The binder covered a largely hydrophobic patch on an antibiotic biosynthesis monooxygenase from Hyphomicrobiales, where side chains from helices and strands lay together among several charged residues. All structures and binding effects described here were inferred by computation, and none was observed in an experiment.

Target sequence: MRPFAVAVRFVLHAGQSAEFEPLIRQQAAQSLAEPGCLVFEIWQDPTRADEIFLWEVYESPEAFETHLKSDHFQRFDASVGGLVRTKSVETWNTALSFDRPESSETPDSDRSLS

Starting binder, a nanobody: QVQLQESGGGLVQPGGSLTLSCAASGYSFSTYSMGWFRQAPGKENEGVAAIAPFSGETTYADSVKGRFTISRDNAKDTVYLRMNSLKPEDTAIYYCASVVKLEPSFDDFDYWGQGTQVTVSS

Modelled complex:
């Protein structure tokens, strides 16, 4: 597996977030139904009311290409074109591994044996 | 329905410059790899320049490196080919093309424009 991460930032035209939200919620549900879509998150910040951030992870770059070719993505993109002032996309193709501190497990349950 | 329309072709003297434009409609332009191809009379179609959708990575045919520049403007759904130091051998019909691909290449393009003529007269 070669996880492929995608960060998307939308800046909406003023006052368009109410119309945008149901569209992106539907797109998130349809994207997560794809076998190759592992993560699809929608983020807002109240201090930036007209901005929407997406964090997406696909199991491979090819899975992301499949997502881009899908009917649901193309319908979503066409539907929001008039609501979006700017859109930026950044891709990340390498996940760095690290040790997780909470991975230690229960003590040895066989303490009566030697 | 995807549509690509080239413009900006014409007659130019050797050593001159010309910029081609390709307007896209009917699809999510920002997600496509875009390419320019050319065909001279009696010759095979050849790739000239391509640009990836997100990384902006580019590739060029050796014959045009240093003279031609591909760029894109996602806000206008337009890709450009700026051609400098033009030579008679650059005379061809130039085609815009697109494909859903993350890397630039000259292979397997799905959608094509009608072409625009560039003539470099000596």
């Amino acid at each position: 597996m070669r996880p492929f991460a995608v960060a998307v930032r939308f800046v909406l035209h003023a006052g368009q977030s109410a119309e945008f939200e149901p569209l992106i919620r539907q797109q998130a549900a349809q994207s997560l139904a794809e076998p190759g879509c592992l993560v699809f998150e929608i983020w807002q910040d109240p201090t930036r009311a007209d901005e929407i951030f997406l964090w997406e992870v696909y199991e491979s770059p090819e899975a992301f290409e499949t997502h881009l070719k899908s009917d649901h993505f193309q319908r979503f993109d066409a539907s929001v074109g008039g609501l979006v002032r700017t859109k930026s996309v950044e891709t990340w193709n390498t996940a760095l591994s690290f040790d997780r501190p909470e991975s230690s497990e229960t003590p040895d349950s066989d303490r009566s044996l030697s | 329905q995807v549509q690509l329309q080239e413009s900006g072709g014409g007659l130019v003297q050797p050593g001159g410059s010309l910029t081609l434009s390709c307007a896209a409609s009917g699809y999510s332009f920002s997600t496509y790899s875009m390419g320019w191809f050319r065909q001279a009379p009696g010759k095979e179609n050849e790739g000239v320049a391509a640009i990836a959708p997100f990384s902006g990575e580019t590739t060029y045919a050796d014959s045009v490196k240093g003279r031609f520049t591909i760029s894109r403007d996602n806000a206008k759904d337009t890709v450009y080919l700026r051609m400098n130091s033009l030579k008679p051998e650059d005379t061809a019909i130039y085609y815009c093309a697109s494909v859903v691909k993350l890397e630039p290449s000259f292979d397997d393009f799905d959608y094509w424009g009608q072409g625009t003529q560039v003539t470099v007269s000596s």

Residues are numbered sequentially along each chain, not by an antibody scheme. In the binder's CDR1 loop, Ser28 hydrogen-bonded to target Asp77, and Thr31 rested on Leu68 and Phe73. In CDR2, Phe54 bridged the target's helical Phe64 and Leu68 and its strand residues Val89 and Thr91. In CDR3, Val100 lay against target Leu68 and Lys69, while Leu102 met Phe4, Pro61, Phe64 and Glu65 and made a backbone hydrogen bond to Glu65. Each candidate was built from and compared with the reference, the best design so far.

The first candidate combined Ser30Asp and Phe54Leu, and the predicted consequence was a loss of binding. Binder Ser30 had no steady contact, whereas Phe54 spanned helix and strand, a reach that the smaller leucine may have lacked. The candidate could not be placed reliably on the target, so its new contacts were unknown, and the starting design remained the reference.

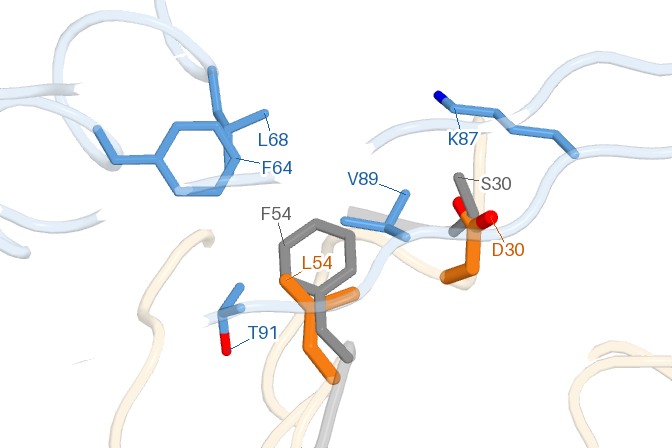
Phe54Leu and Ser30Asp near target Phe64, Leu68, Lys87, Val89 and Thr91, with old side chains gray, new ones orange and target residues blue. Here and below, any dashes link polar atoms that lie close in one sampled model; the text counts only contacts that most of the models share.

Carrying Ser28Trp, Phe54Arg and Val100Gly, the binder was greatly impaired in predicted binding, and its position was uncertain. It had lost the hydroxyl at its contact with target Asp77, put a charge where a ring met nonpolar residues, and shed the side chain lying on Leu68 and Lys69. Any of these could have contributed.

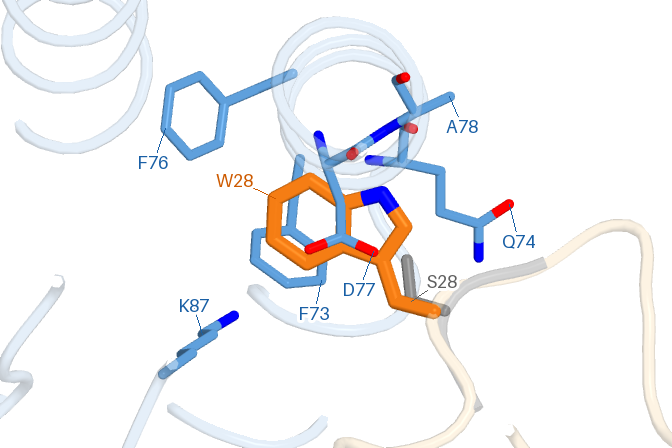
Ser28Trp, overlaid on the earlier design's pose, near target Phe73, Gln74, Asp77 and Lys87.

The Tyr32His, Phe54Met and Val100Thr variant was expected to lose much of its affinity. No dependable complex emerged. Binder Tyr32 had no steady partner, so the other mutations were the likelier causes: methionine lacks phenylalanine's flat face, and threonine, though shaped like valine, would bring a hydroxyl toward target Leu68.

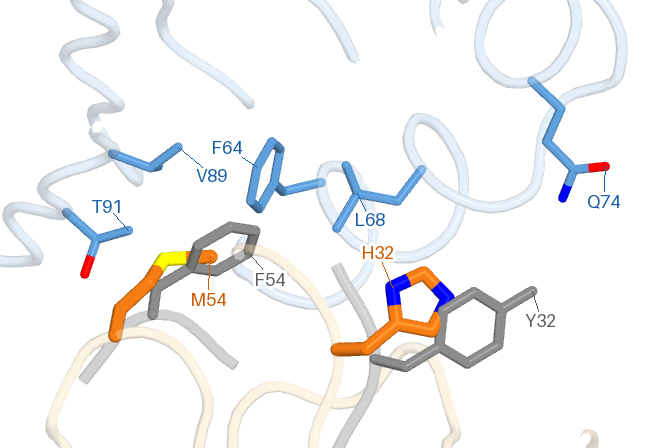
Phe54Met and Tyr32His with target Phe64, Leu68, Gln74, Val89 and Thr91.

With Ser30Tyr, Phe54Ser and Leu102Ile, the binder was modelled as engaging the target far less strongly than the reference. Its placement was unresolved. Serine could hardly cover the surface that binder Phe54 had occupied, and isoleucine, which branches nearer the backbone than leucine, may have fitted poorly beside target Phe64 and Glu65.

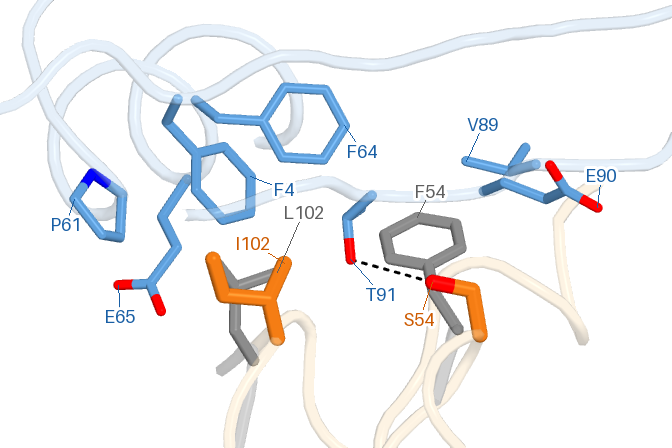
Leu102Ile and Phe54Ser with target Phe4, Pro61, Phe64, Glu65, Val89 and Thr91.

The binder bearing Thr31Glu and Leu102Phe fell far short of the reference in the predictions. Although it kept Phe54, it found no clear binding position. Glutamate would bring a charge to target Leu68 and Phe73, and a rigid ring may have crowded the space that leucine had filled.

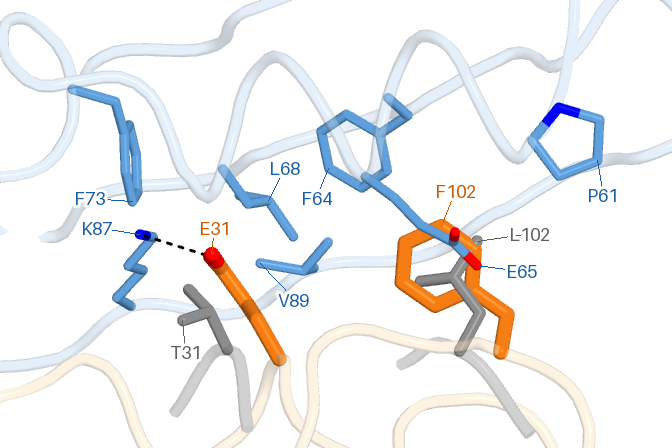
Leu102Phe and Thr31Glu with target Pro61, Phe64, Glu65, Leu68 and Phe73.

For Phe54Tyr with Leu102Tyr, the computed result was a large loss of binding. Both mutations added a hydroxyl at mostly nonpolar contacts around target Phe64, and the second also added bulk. Burying a hydroxyl without a partner is costly, though no trustworthy structure was available to confirm that explanation.

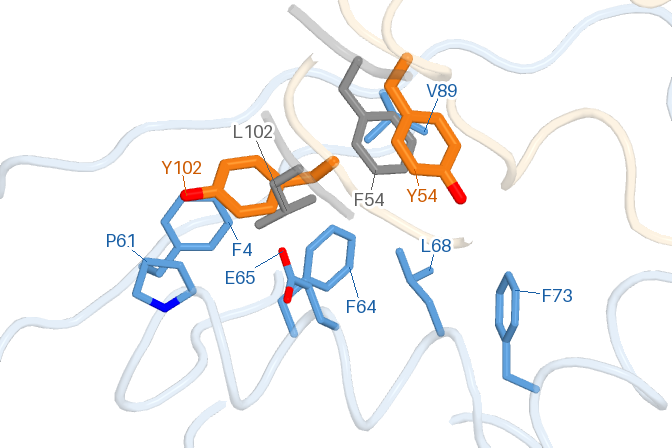
Leu102Tyr and Phe54Tyr with target Phe4, Pro61, Phe64, Leu68 and Val89.

Carrying Tyr27Phe, Ser30Leu and Tyr32Arg, the binder was improved in predicted binding and became the reference. Leu30 now lay against target Lys87, whose long hydrocarbon stem can support a nonpolar neighbour. Binder positions 27 and 32 had no steady contact before or after. The new contact was a plausible source of the gain, but the three mutations were not tested separately.

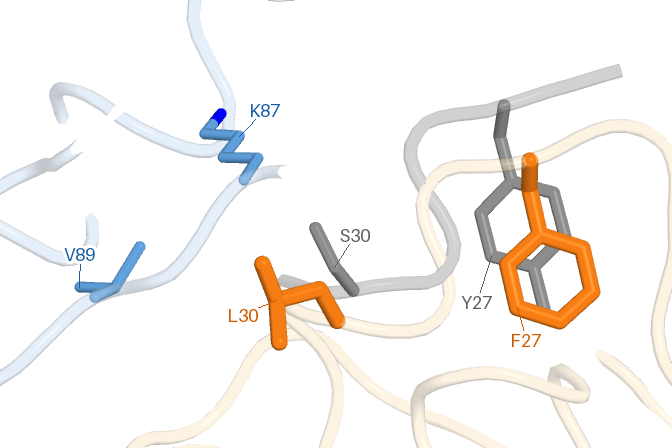
Ser30Leu and Tyr27Phe with target Lys87 and Val89.

The Leu30Ser and Leu102Phe variant was predicted to lose a great deal of affinity. It removed the leucine that had reached target Lys87 and again put a ring at binder position 102. Neither candidate with Phe102 could be placed with confidence, which suggested a poor fit, although each carried a second mutation.

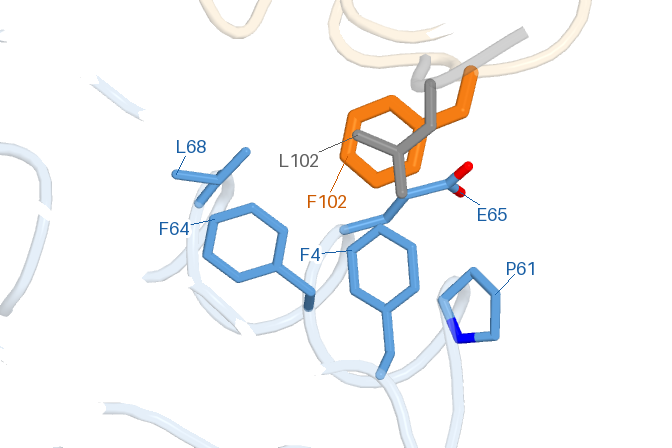
Leu102Phe with target Phe4, Pro61, Phe64, Glu65 and Leu68.

With Val100Glu and Leu102Ile, the modelled binder engaged the target far more weakly than the reference. Its contacts could not be established. Glutamate might seem a partner for target Lys69, but valine had also covered Leu68, and the acidic Glu65 was nearby. Isoleucine may also have disturbed the fit at binder position 102.

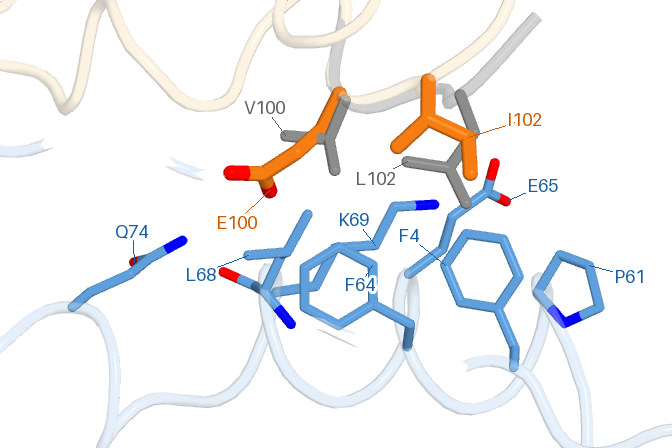
Leu102Ile and Val100Glu with target Phe4, Phe64, Glu65, Leu68 and Lys69.

The binder bearing Ser28Asp and Leu102Tyr was predicted to underperform the reference by a wide margin. Binder Ser28 only grazed target Asp77 in this reference, but aspartate there would bring like charges together. Tyrosine again asked the leucine site to accept a ring. With the complex poorly defined, both explanations remained inferences.

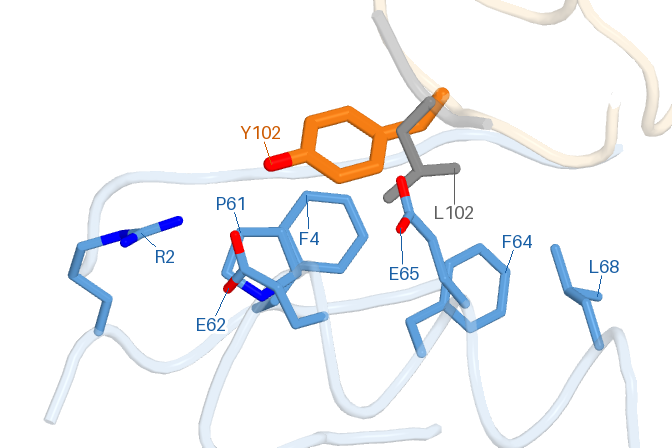
Leu102Tyr with target Phe4, Pro61, Phe64, Glu65 and Leu68.

Leu30Tyr, Lys101His and Leu102Met together brought a predicted gain in binding, and this candidate became the reference. Tyr30 both lay against and hydrogen-bonded to target Asp77 and Lys87, a polar pair suited to a ring tipped with a hydroxyl. His101, like the lysine before it, only brushed target Glu65.

Met102 gave up the contact with target Pro61 but kept Phe4, Phe64 and Glu65, along with the backbone hydrogen bond, and binder Val100 gained contact with Glu65. Methionine's flexible, unbranched chain may have adapted where rings and isoleucine could not, though its share of the gain was unknown.

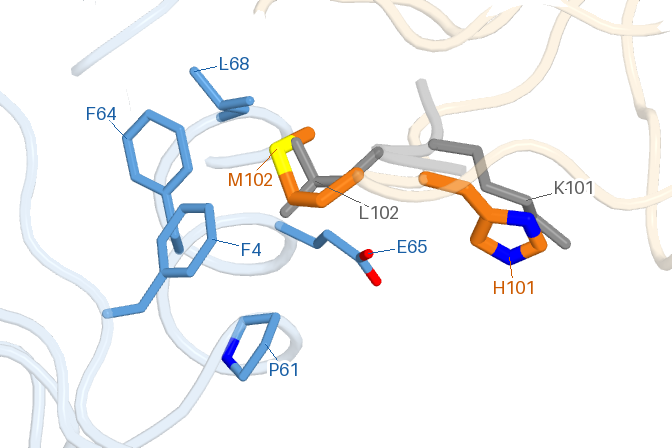
Leu102Met and Lys101His with target Phe4, Pro61, Phe64, Glu65 and Leu68.

Carrying Thr31Ile and Val100Ile, the binder improved in computed binding and took over as the reference. Ile31 kept target Leu68 and Phe73, and Ile100 kept Glu65, Leu68 and Lys69. Elsewhere, target Leu68 gained contact with binder Met102 and lost it with Phe54. The mutated residues had unchanged partners, so the contacts alone did not explain the gain; slightly larger nonpolar side chains may have filled the same sites more fully.

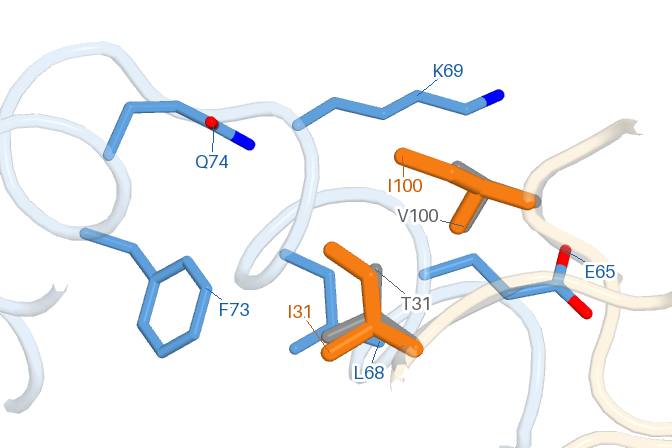
Val100Ile and Thr31Ile with target Glu65, Leu68, Lys69, Phe73 and Gln74.

The Ser28Thr, Ile31Met and Phe54Gly variant was expected to bind far more weakly, and it had no well-defined place on the target. Glycine removed the ring covering target Phe64, Val89 and Thr91, probably the heaviest cost. The milder changes could also have disturbed the hydrogen bond from binder Ser28 to Asp77, or the fit against Leu68 and Phe73.

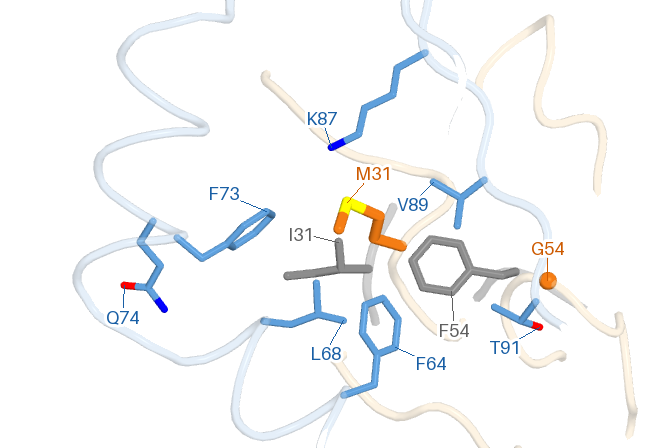
Ile31Met and Phe54Gly with target Phe64, Leu68, Phe73, Val89 and Thr91.

With Ser55Arg, Ile100Asn and His101Pro, the binder was predicted to engage the target far less strongly than the reference. Its orientation was uncertain. Binder Ser55 had no steady contact, but asparagine made position 100 polar beside target Leu68. Proline replaced a histidine that by now rested on Glu65, and may have distorted CDR3.

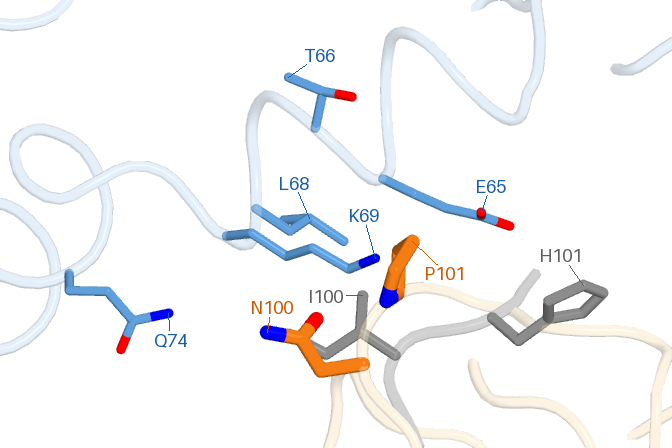
Ile100Asn and His101Pro, overlaid on the earlier design's pose, near target Glu65, Thr66, Leu68 and Lys69.

The binder bearing Ser28Arg, Tyr30Phe and Ile31Arg greatly underperformed the reference in the calculations and yielded no reliable complex. Phenylalanine lacked the tyrosine hydroxyl suited to target Asp77 and Lys87, and Arg31 would bring a charge to Leu68 and Phe73. Any attraction between binder Arg28 and Asp77 apparently did not compensate.

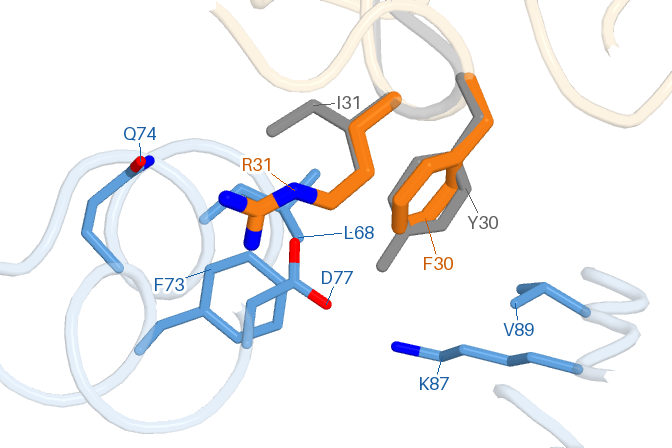
Tyr30Phe and Ile31Arg, overlaid on the earlier design's pose, near target Leu68, Phe73, Asp77 and Lys87.

For Phe54Leu with Ile100Glu, the predicted consequence was a large loss of binding, and the reference was kept. The new contacts could not be resolved. Shrinking the side chain over target Phe64, Val89 and Thr91 while placing an acid beside Glu65 and Leu68 probably weakened both sites.

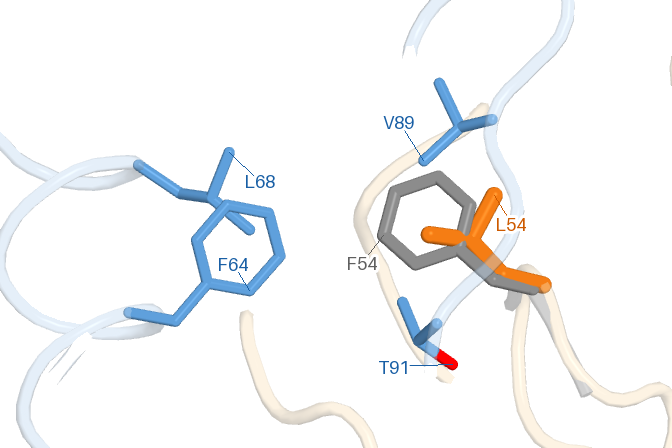
Phe54Leu, overlaid on the earlier design's pose, near target Phe64, Leu68, Val89 and Thr91.

The best design overall was the candidate that introduced Thr31Ile and Val100Ile. Relative to the start, it also carried Tyr27Phe, Ser30Tyr, Tyr32Arg, Lys101His and Leu102Met. It was predicted to bind far better than the starting nanobody, and its interface was modelled with confidence.

Final sequence: QVQLQESGGGLVQPGGSLTLSCAASGFSFYIRSMGWFRQAPGKENEGVAAIAPFSGETTYADSVKGRFTISRDNAKDTVYLRMNSLKPEDTAIYYCASVIHMEPSFDDFDYWGQGTQVTVSS

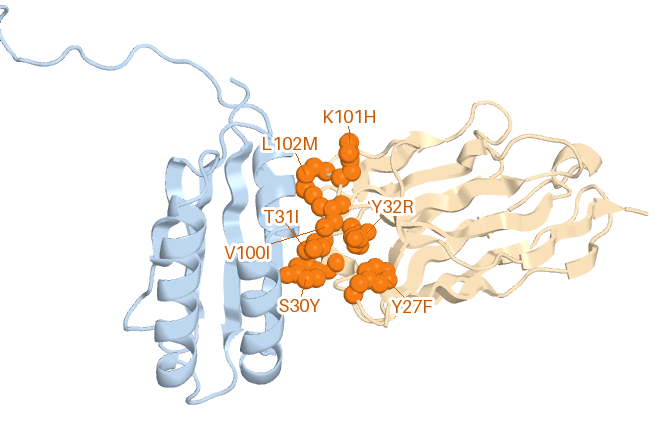
The whole final complex, with the target pale blue, the binder pale orange and side chains that differ from the start as orange spheres.

Against this target, the predictions favored a nonpolar core made of four binder residues: Phe54 over target Phe64, Val89 and Thr91; Ile31 on Leu68 and Phe73; Ile100 along Glu65, Leu68 and Lys69; and methionine, or earlier leucine, at 102 beside Phe4 and Phe64, with its backbone bonded to Glu65. At the polar edge they favored hydroxyl-bearing residues, with binder Ser28 bonding to Asp77 and Tyr30 to both Asp77 and Lys87. Binder His101 added contact with Glu65.

The predictions disfavored every candidate that replaced Phe54, put a charge at 31, put glycine or a polar residue at 100, or put a ring or isoleucine at 102. Because mutations always came in groups, these were patterns and not isolated effects. Taken together, they favored keeping the central aromatic ring, enlarging its aliphatic neighbours modestly, and adding hydrogen bonds at the rim.